Client: My target is a two-component system response regulator from Rhodocyclales, possibly just one domain: MSQTKTLTTERGTPLRLLVVVPEQEGESAVERHLARTAAPGCEVIGRAFTETQALHRYFQCVPDVVILDCAVVPEEPARLVGLLKRMAPGSCIIALVGAADSVAACAARALGADAVGLLDDLSGLLDKLAAADTV

The starting design is an 80-residue minibinder: DEEEEYLAEAVLIILFRIARNAKNPKAREKAKKILEKLFEIMDEYDESSFEPDEDIPGSFEEAAKEAFEVFKEELLALAA

Modelled complex:
Amino acid sequence: MSQTKTLTTERGTPLRLLVVVPEQEGESAVERHLARTAAPGCEVIGRAFTETQALHRYFQCVPDVVILDCAVVPEEPARLVGLLKRMAPGSCIIALVGAADSVAACAARALGADAVGLLDDLSGLLDKLAAADTV
Amino acid sequence: DEEEEYLAEAVLIILFRIARNAKNPKAREKAKKILEKLFEIMDEYDESSFEPDEDIPGSFEEAAKEAFEVFKEELLALAA
Repeated sequence: MSQTKTLTTERGTPLRLLVVVPEQEGESAVERHLARTAAPGCEVIGRAFTETQALHRYFQCVPDVVILDCAVVPEEPARLVGLLKRMAPGSCIIALVGAADSVAACAARALGADAVGLLDDLSGLLDKLAAADTV
Repeated sequence: DEEEEYLAEAVLIILFRIARNAKNPKAREKAKKILEKLFEIMDEYDESSFEPDEDIPGSFEEAAKEAFEVFKEELLALAA
């Protein structure tokens, strides 16, 4: 009788993620973490290893969320956040950093990342963004 | 070189905004074509084993200047 309160998105439509990580052979730590812990409804639809590739892939596929490992450009961490927000103000960006009080974390917040945290927190950060999106 | 990189970034940002947000569909199409050209140049640079700042700046800056000349009014309006 009261089962109709469920938000039924026919949840076969996962969040579309662009993952931006340092180049390496095989899966990145971010991708492995998502495979182990991803909430149902997340799908990695693209990978980028440089700021240039990230911008190009964003233009091509328009993801729901960009997962940025700030180690991609250690000399200018979080610069991509500012670039993406200026290019697409409605973009949704999670910035992953090595420490919550790092320069990269501060820069990512200042440049407008929608969430900032450690890799281990990624599933929680995605849940927080999904909850905000339902408002 | 730093000034040229800043100009290139500004051009990419403005073209991206035109491609997504311009009211004129012809302007959106032009911006998309120029962006793909710029991305292809940048992708070739990323695949090369050349030193980053000395082998590609000419072709990228030429394409960025071309984009500025093609979209000068749109770029100036959006940059304000």

How does it sit?

Consultant: It has no reliable predicted placement. The structures, and whether a mutation strengthens, weakens or maintains binding, are all computed rather than measured. Each variant is compared with the parent sequence, the best design so far.

Client: What do Glu9 to Asp in helix 1 and Asp43 to Tyr in helix 2 do to affinity?

Consultant: Neither original residue has contacts I can assign. Predicted affinity rises, so both mutations are kept. Asp9 forms a salt bridge with target Arg79 and touches Leu83. Tyr43 lies against target Thr52, Gln53 and His56, hydrogen-bonding to the histidine. Either mutation could be anchoring the binder.

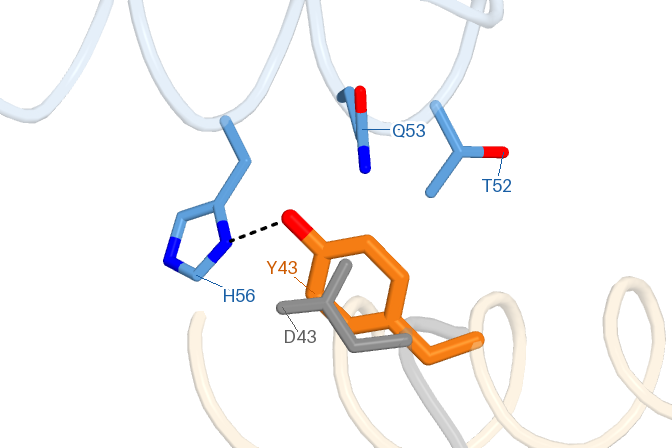
Asp43 to Tyr beside target Thr52, Gln53 and His56, with the old side chain gray, the new orange and the target blue. These views use one predicted model apiece and draw its polar contacts as dashes; the text follows the consensus of the predictions, so the two can differ.

Client: Should I prioritize Ile13 to Phe with Glu36 to Arg?

Consultant: Ile13 rests on target Arg86 and Met87, and Glu36 hydrogen-bonds to target His56. No, predicted binding falls sharply, leaving no dependable pose. The ring may be too bulky, or the reversed charge may suit the histidine poorly.

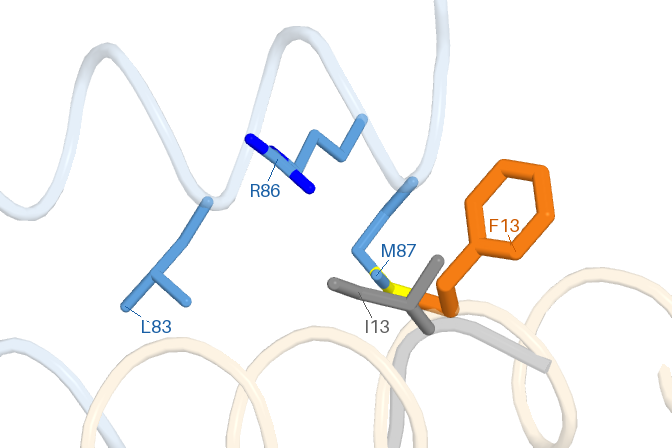
Ile13 to Phe near target Leu83, Arg86 and Met87.

Client: Tell me how Phe16 to Tyr, Leu35 to Trp and Phe39 to Asn alter the interaction.

Consultant: Phe16 contacts target Tyr58, Phe59 and Met87; Leu35 meets target Phe59; Phe39 covers target Leu55 and His56. The modelled interaction is greatly diminished, and placement becomes uncertain. Added polarity or bulk probably disrupts this largely hydrophobic patch.

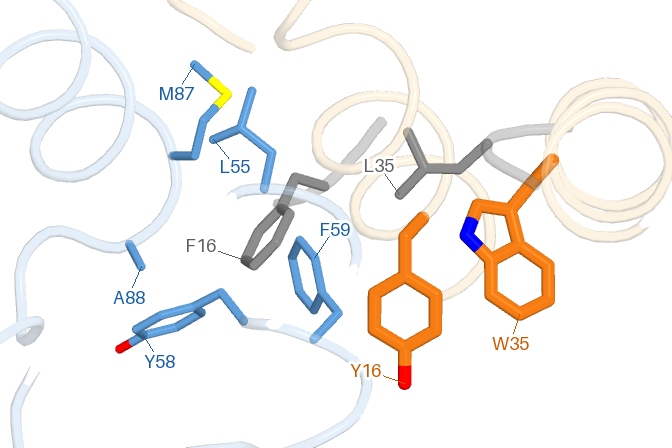
Phe16 to Tyr and Leu35 to Trp near target Tyr58, Phe59 and Met87.

Client: What do Ile13 to Val and Phe50 to Ala do to affinity?

Consultant: Ile13 touches target Arg86 and Met87, while loop residue Phe50 has no lasting target contact. Computed affinity rises, and both carry forward. Val13 keeps the same partners with one carbon fewer and may fit more easily, though the loop mutation could also contribute.

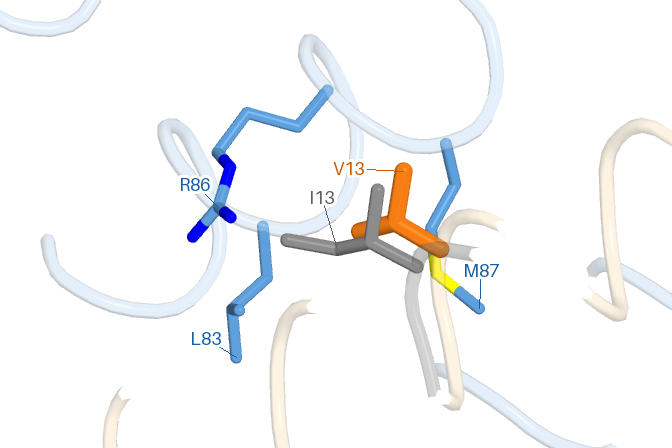
Ile13 to Val beside target Leu83, Arg86 and Met87.

Client: Is Lys32 to Met with Phe39 to Leu worth prioritizing?

Consultant: From helix 2, Lys32 leans on target Phe59, and Phe39 on target Leu55 and His56. No, expected binding drops steeply, with no settled pose. Both replacements are hydrophobic, which suggests that the ring's shape or the lysine's charge matters.

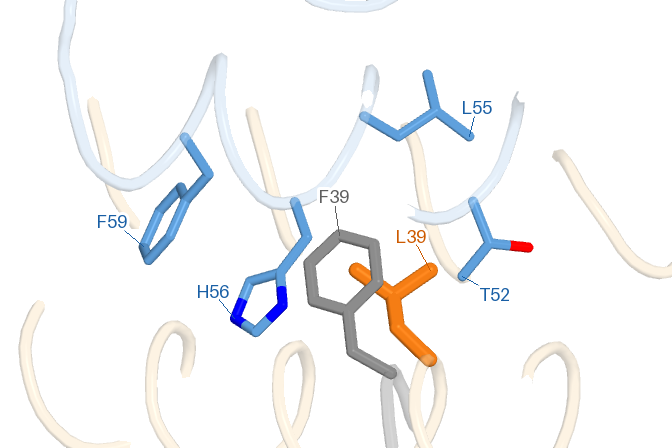
Phe39 to Leu, overlaid on the parent's pose, near target Leu55 and His56.

Client: How do Glu5 to Arg and Lys72 to Pro alter the interaction?

Consultant: Neither original, in helices 1 and 4 respectively, steadily touches the target. The predicted interaction is enhanced, and both join the parent sequence. Arg5 forms a salt bridge with target Glu76, and binder Arg20 gains contact with target Phe59. The charge pair plausibly outweighs repulsion from nearby target Arg79, although Pro72's share is unknown.

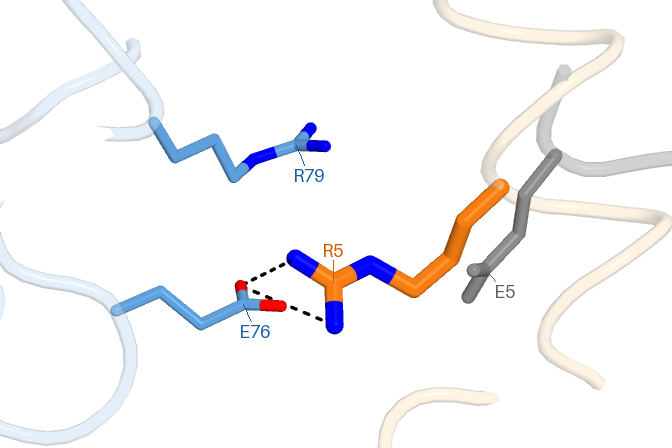
Glu5 to Arg with target Glu76 and Arg79.

Client: What happens to affinity with Ala19 to Trp, Glu36 to Asp and Phe71 to Ser?

Consultant: Ala19 sits against target Phe59, Glu36 hydrogen-bonds to target His56, and loop residue Phe71 has no regular target partner. Predicted affinity is much lower. Trp19 reaches target Phe59 and Val62. Binder Asp36 and Phe39 also meet that phenylalanine, while binder Arg20 leaves it and the histidine bond disappears. The large indole may force a poorer arrangement.

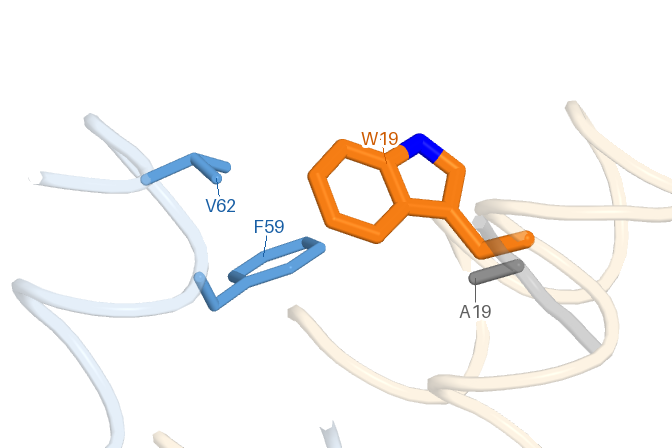
Ala19 to Trp beside target Phe59 and Val62.

Client: Should I prioritize Lys32 to Val with Glu36 to Val?

Consultant: The originals contact target Phe59 and His56, respectively. No, computed binding falls heavily, and no convincing pose emerges. Valine is short and branched, so it may lose reach or destabilize helix 2.

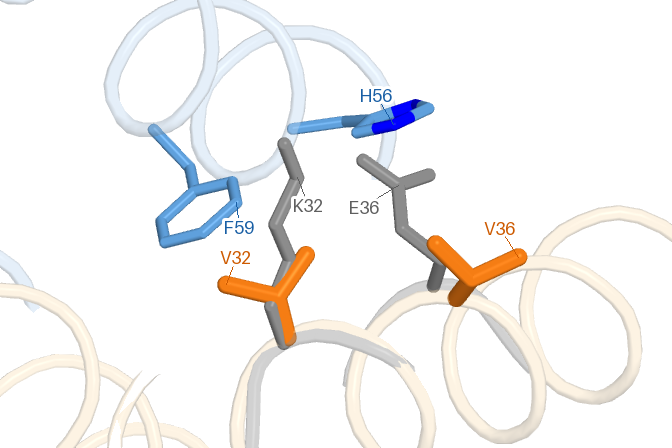
Lys32 to Val and Glu36 to Val, overlaid on the parent's pose, near target His56 and Phe59.

Client: Describe the effect of Arg5 to Gln, Phe16 to Ile and Arg17 to Ile.

Consultant: Arg5 pairs with target Glu76, and Phe16 nestles among target Tyr58, Phe59 and Met87. Arg17 hydrogen-bonds to target Arg86's backbone and touches Met87. The modelled interaction is severely diminished, without a trustworthy placement. Losing the salt bridge, ring or hydrogen bond could each be responsible.

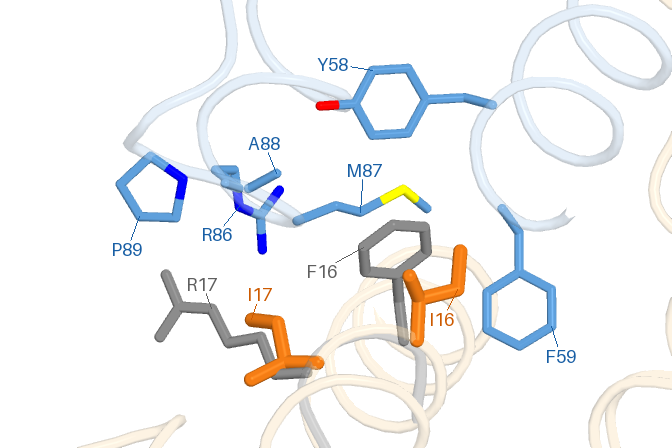
Phe16 to Ile and Arg17 to Ile, overlaid on the parent's pose, near target Tyr58, Phe59, Arg86 and Met87.

Client: What do Lys33 to Glu, Asp55 to Gly and Ala79 to Leu do to affinity?

Consultant: These lie in helix 2, a loop and helix 4, without persistent target contacts. Predicted affinity rises, and all are kept. The replacements make no steady contacts either, so the interface doesn't explain the gain.

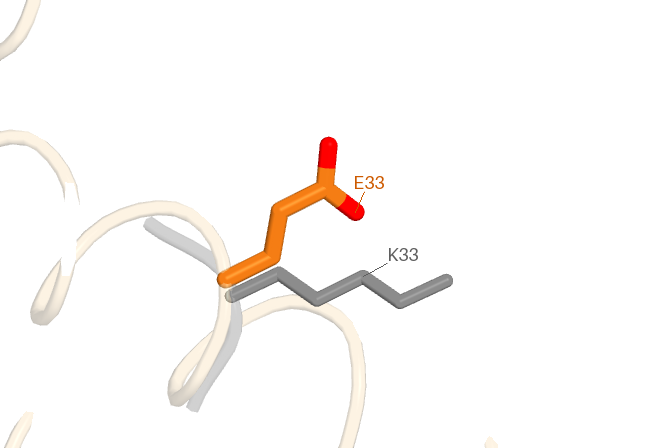
Lys33 to Glu, with no target residue close enough to draw.

Client: Would you prioritize Phe16 to Met with Arg20 to Ile?

Consultant: Phe16 contacts target Tyr58, Phe59 and Met87, while Arg20 lies against target Phe59 and hydrogen-bonds to its backbone. No, expected binding falls sharply. Met16 loses target Tyr58, which Ile20 now touches, and binder Glu36 slips off target His56. Isoleucine's side chain cannot hydrogen-bond, and methionine probably fills the patch less well than a ring.

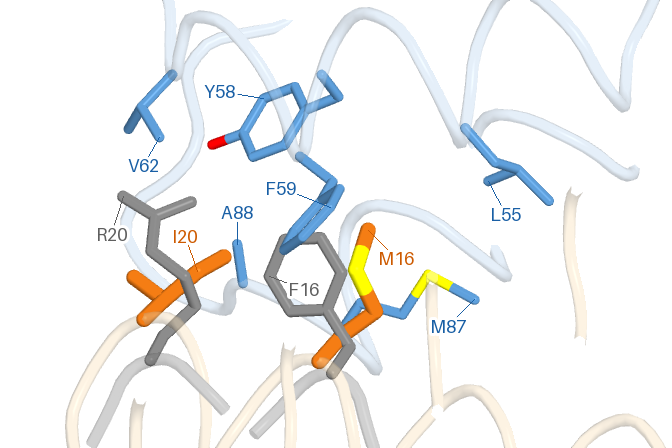
Phe16 to Met and Arg20 to Ile near target Tyr58, Phe59 and Met87.

Client: How do Leu12 to Pro and Leu35 to Met change the interaction?

Consultant: Leu12 grazes target Met87, and Leu35 meets target Phe59. The computed interaction is much weaker. Those contacts persist, and binder Phe16 and Phe39 gain target Ala88 and Phe59, respectively, but binder Arg5 and Asp9 lose their salt bridges. Proline likely distorts helix 1, displacing its charged end.

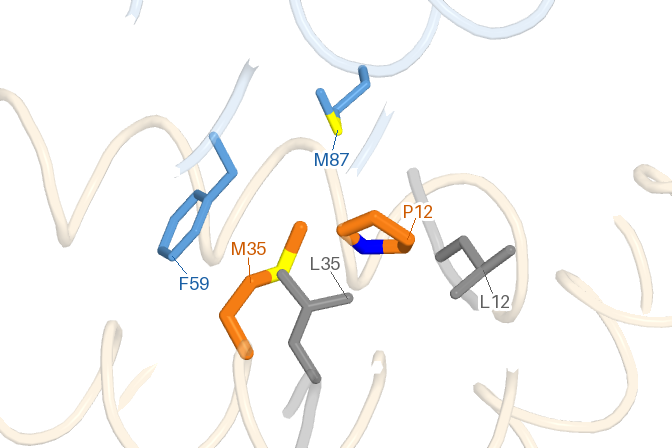
Leu12 to Pro and Leu35 to Met with target Phe59 and Met87.

Client: What do Ile14 to Val, Leu15 to Met and Leu78 to Tyr do to affinity?

Consultant: The first two have no steady target contact, and Leu78 only brushes target Arg86. Predicted affinity rises, so all enter the parent sequence. Tyr78's contact stays marginal, and binder Glu36 stops resting on target His56. The contacts offer no clear explanation.

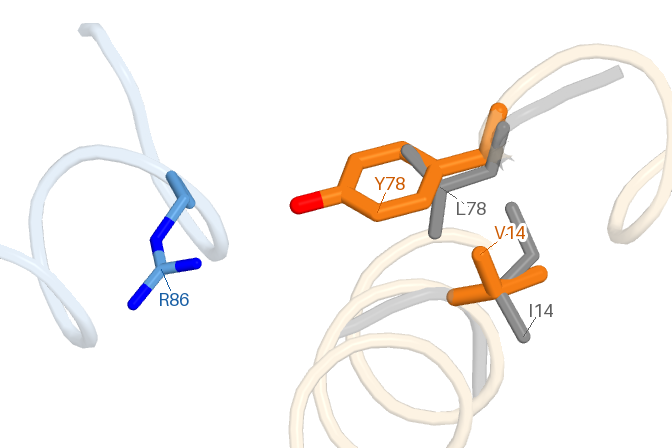
Leu78 to Tyr and Ile14 to Val with target Arg86.

Client: Should Ala10 to Leu with Ala19 to Tyr be a priority?

Consultant: Ala10 has no regular target partner, and Ala19 touches target Phe59. No, modelled binding falls. Leu10 skims target Arg86, Tyr19 and binder Phe39 contact target Phe59, and binder Arg17 loses target Met87. Extra bulk may shift helix 1.

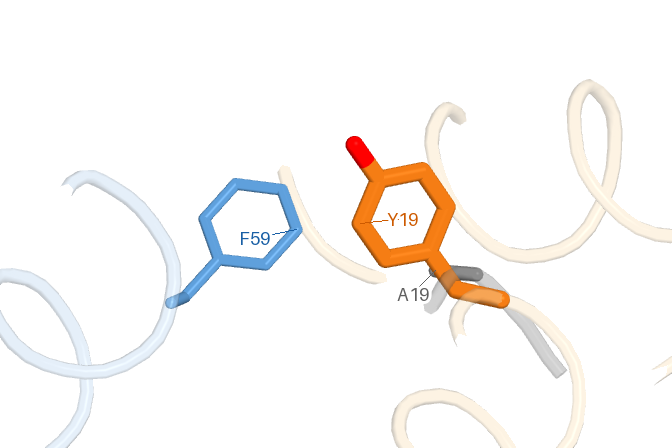
Ala19 to Tyr beside target Phe59.

Client: Tell me how Glu2 to Ala, Ala22 to Asn and Pro57 to Glu alter the interaction.

Consultant: Glu2 is in helix 1 and the others are in loops, none consistently touching the target. The predicted interaction is essentially unaltered, probably because the replacements also stay out of the interface. The parent sequence stands.

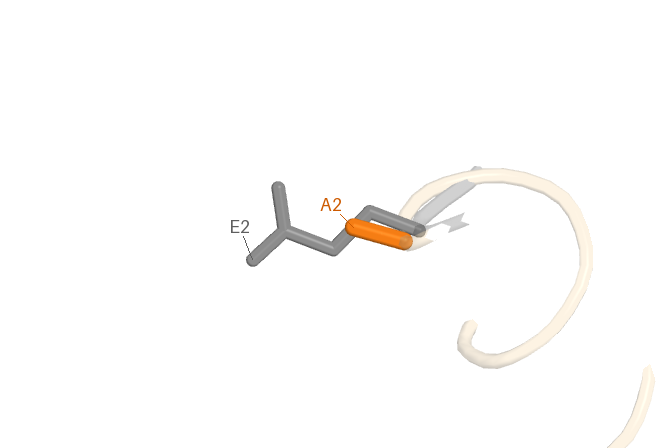
Glu2 to Ala, with no target residue near enough to show.

Client: What do Arg17 to Asp, Ala19 to Met and Tyr78 to Gln do to affinity?

Consultant: Arg17 engages target Met87 and the Arg86 backbone, Ala19 meets target Phe59, and Tyr78 grazes target Arg86. Computed affinity drops greatly, and the pose is unresolved. Aspartate cannot donate arginine's hydrogen bond, and methionine may crowd the phenylalanine.

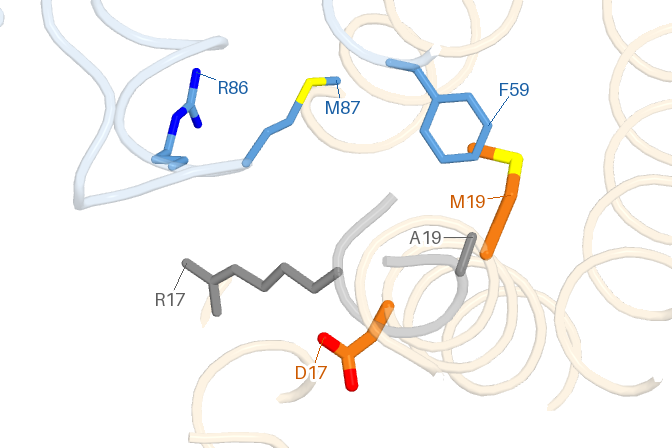
Arg17 to Asp and Ala19 to Met, overlaid on the parent's pose, near target Phe59, Arg86 and Met87.

Client: Which design is best overall?

Consultant: The variant that adds Val14, Met15 and Tyr78 to the earlier retained mutations has a confidently modelled interface and is predicted to bind far better than the start: DEEERYLADAVLVVMFRIARNAKNPKAREKAKEILEKLFEIMYEYDESSAEPDEGIPGSFEEAAKEAFEVFPEELLAYLA

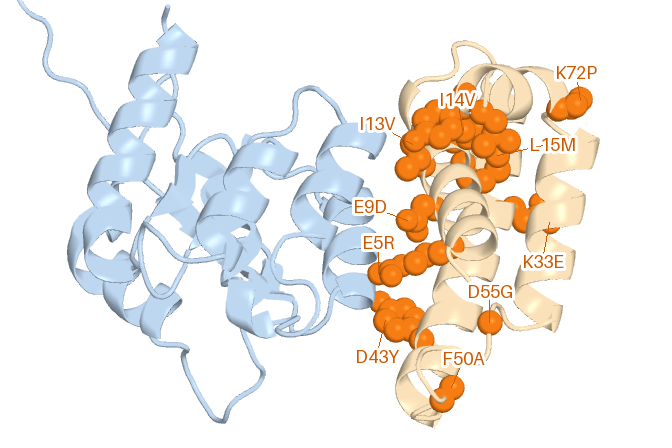
The final complex, with the target pale blue, the binder pale orange and side chains that differ from the start as orange spheres.

Client: What does this target want from a binder?

Consultant: The predictions favor a hydrophobic center, with aromatic Phe16 against target Tyr58, Phe59 and Met87, and aromatic Phe39 against target Leu55 and His56. Small Ala19, aliphatic Leu35 and long Lys32 surround target Phe59, while compact Val13 meets target Arg86 and Met87.

Around that center they favor polar anchors. Binder Arg5 and Asp9 complement target Glu76 and Arg79, and binder Arg17 and Arg20 donate hydrogen bonds to the target's backbone. Tyr43 offers target His56 a ring and a hydrogen bond, while binder Met42 touches target Thr52 and binder Asp46 hydrogen-bonds to it.

They disfavor bulk at binder positions 13 and 19, proline within helix 1, and replacing Phe16, Arg17, Arg20, Lys32, Leu35 or Phe39. Variants replacing Glu36 also fare badly, although its contact with target His56 appears dispensable. Every variant combines mutations, so these preferences for individual positions remain inferences.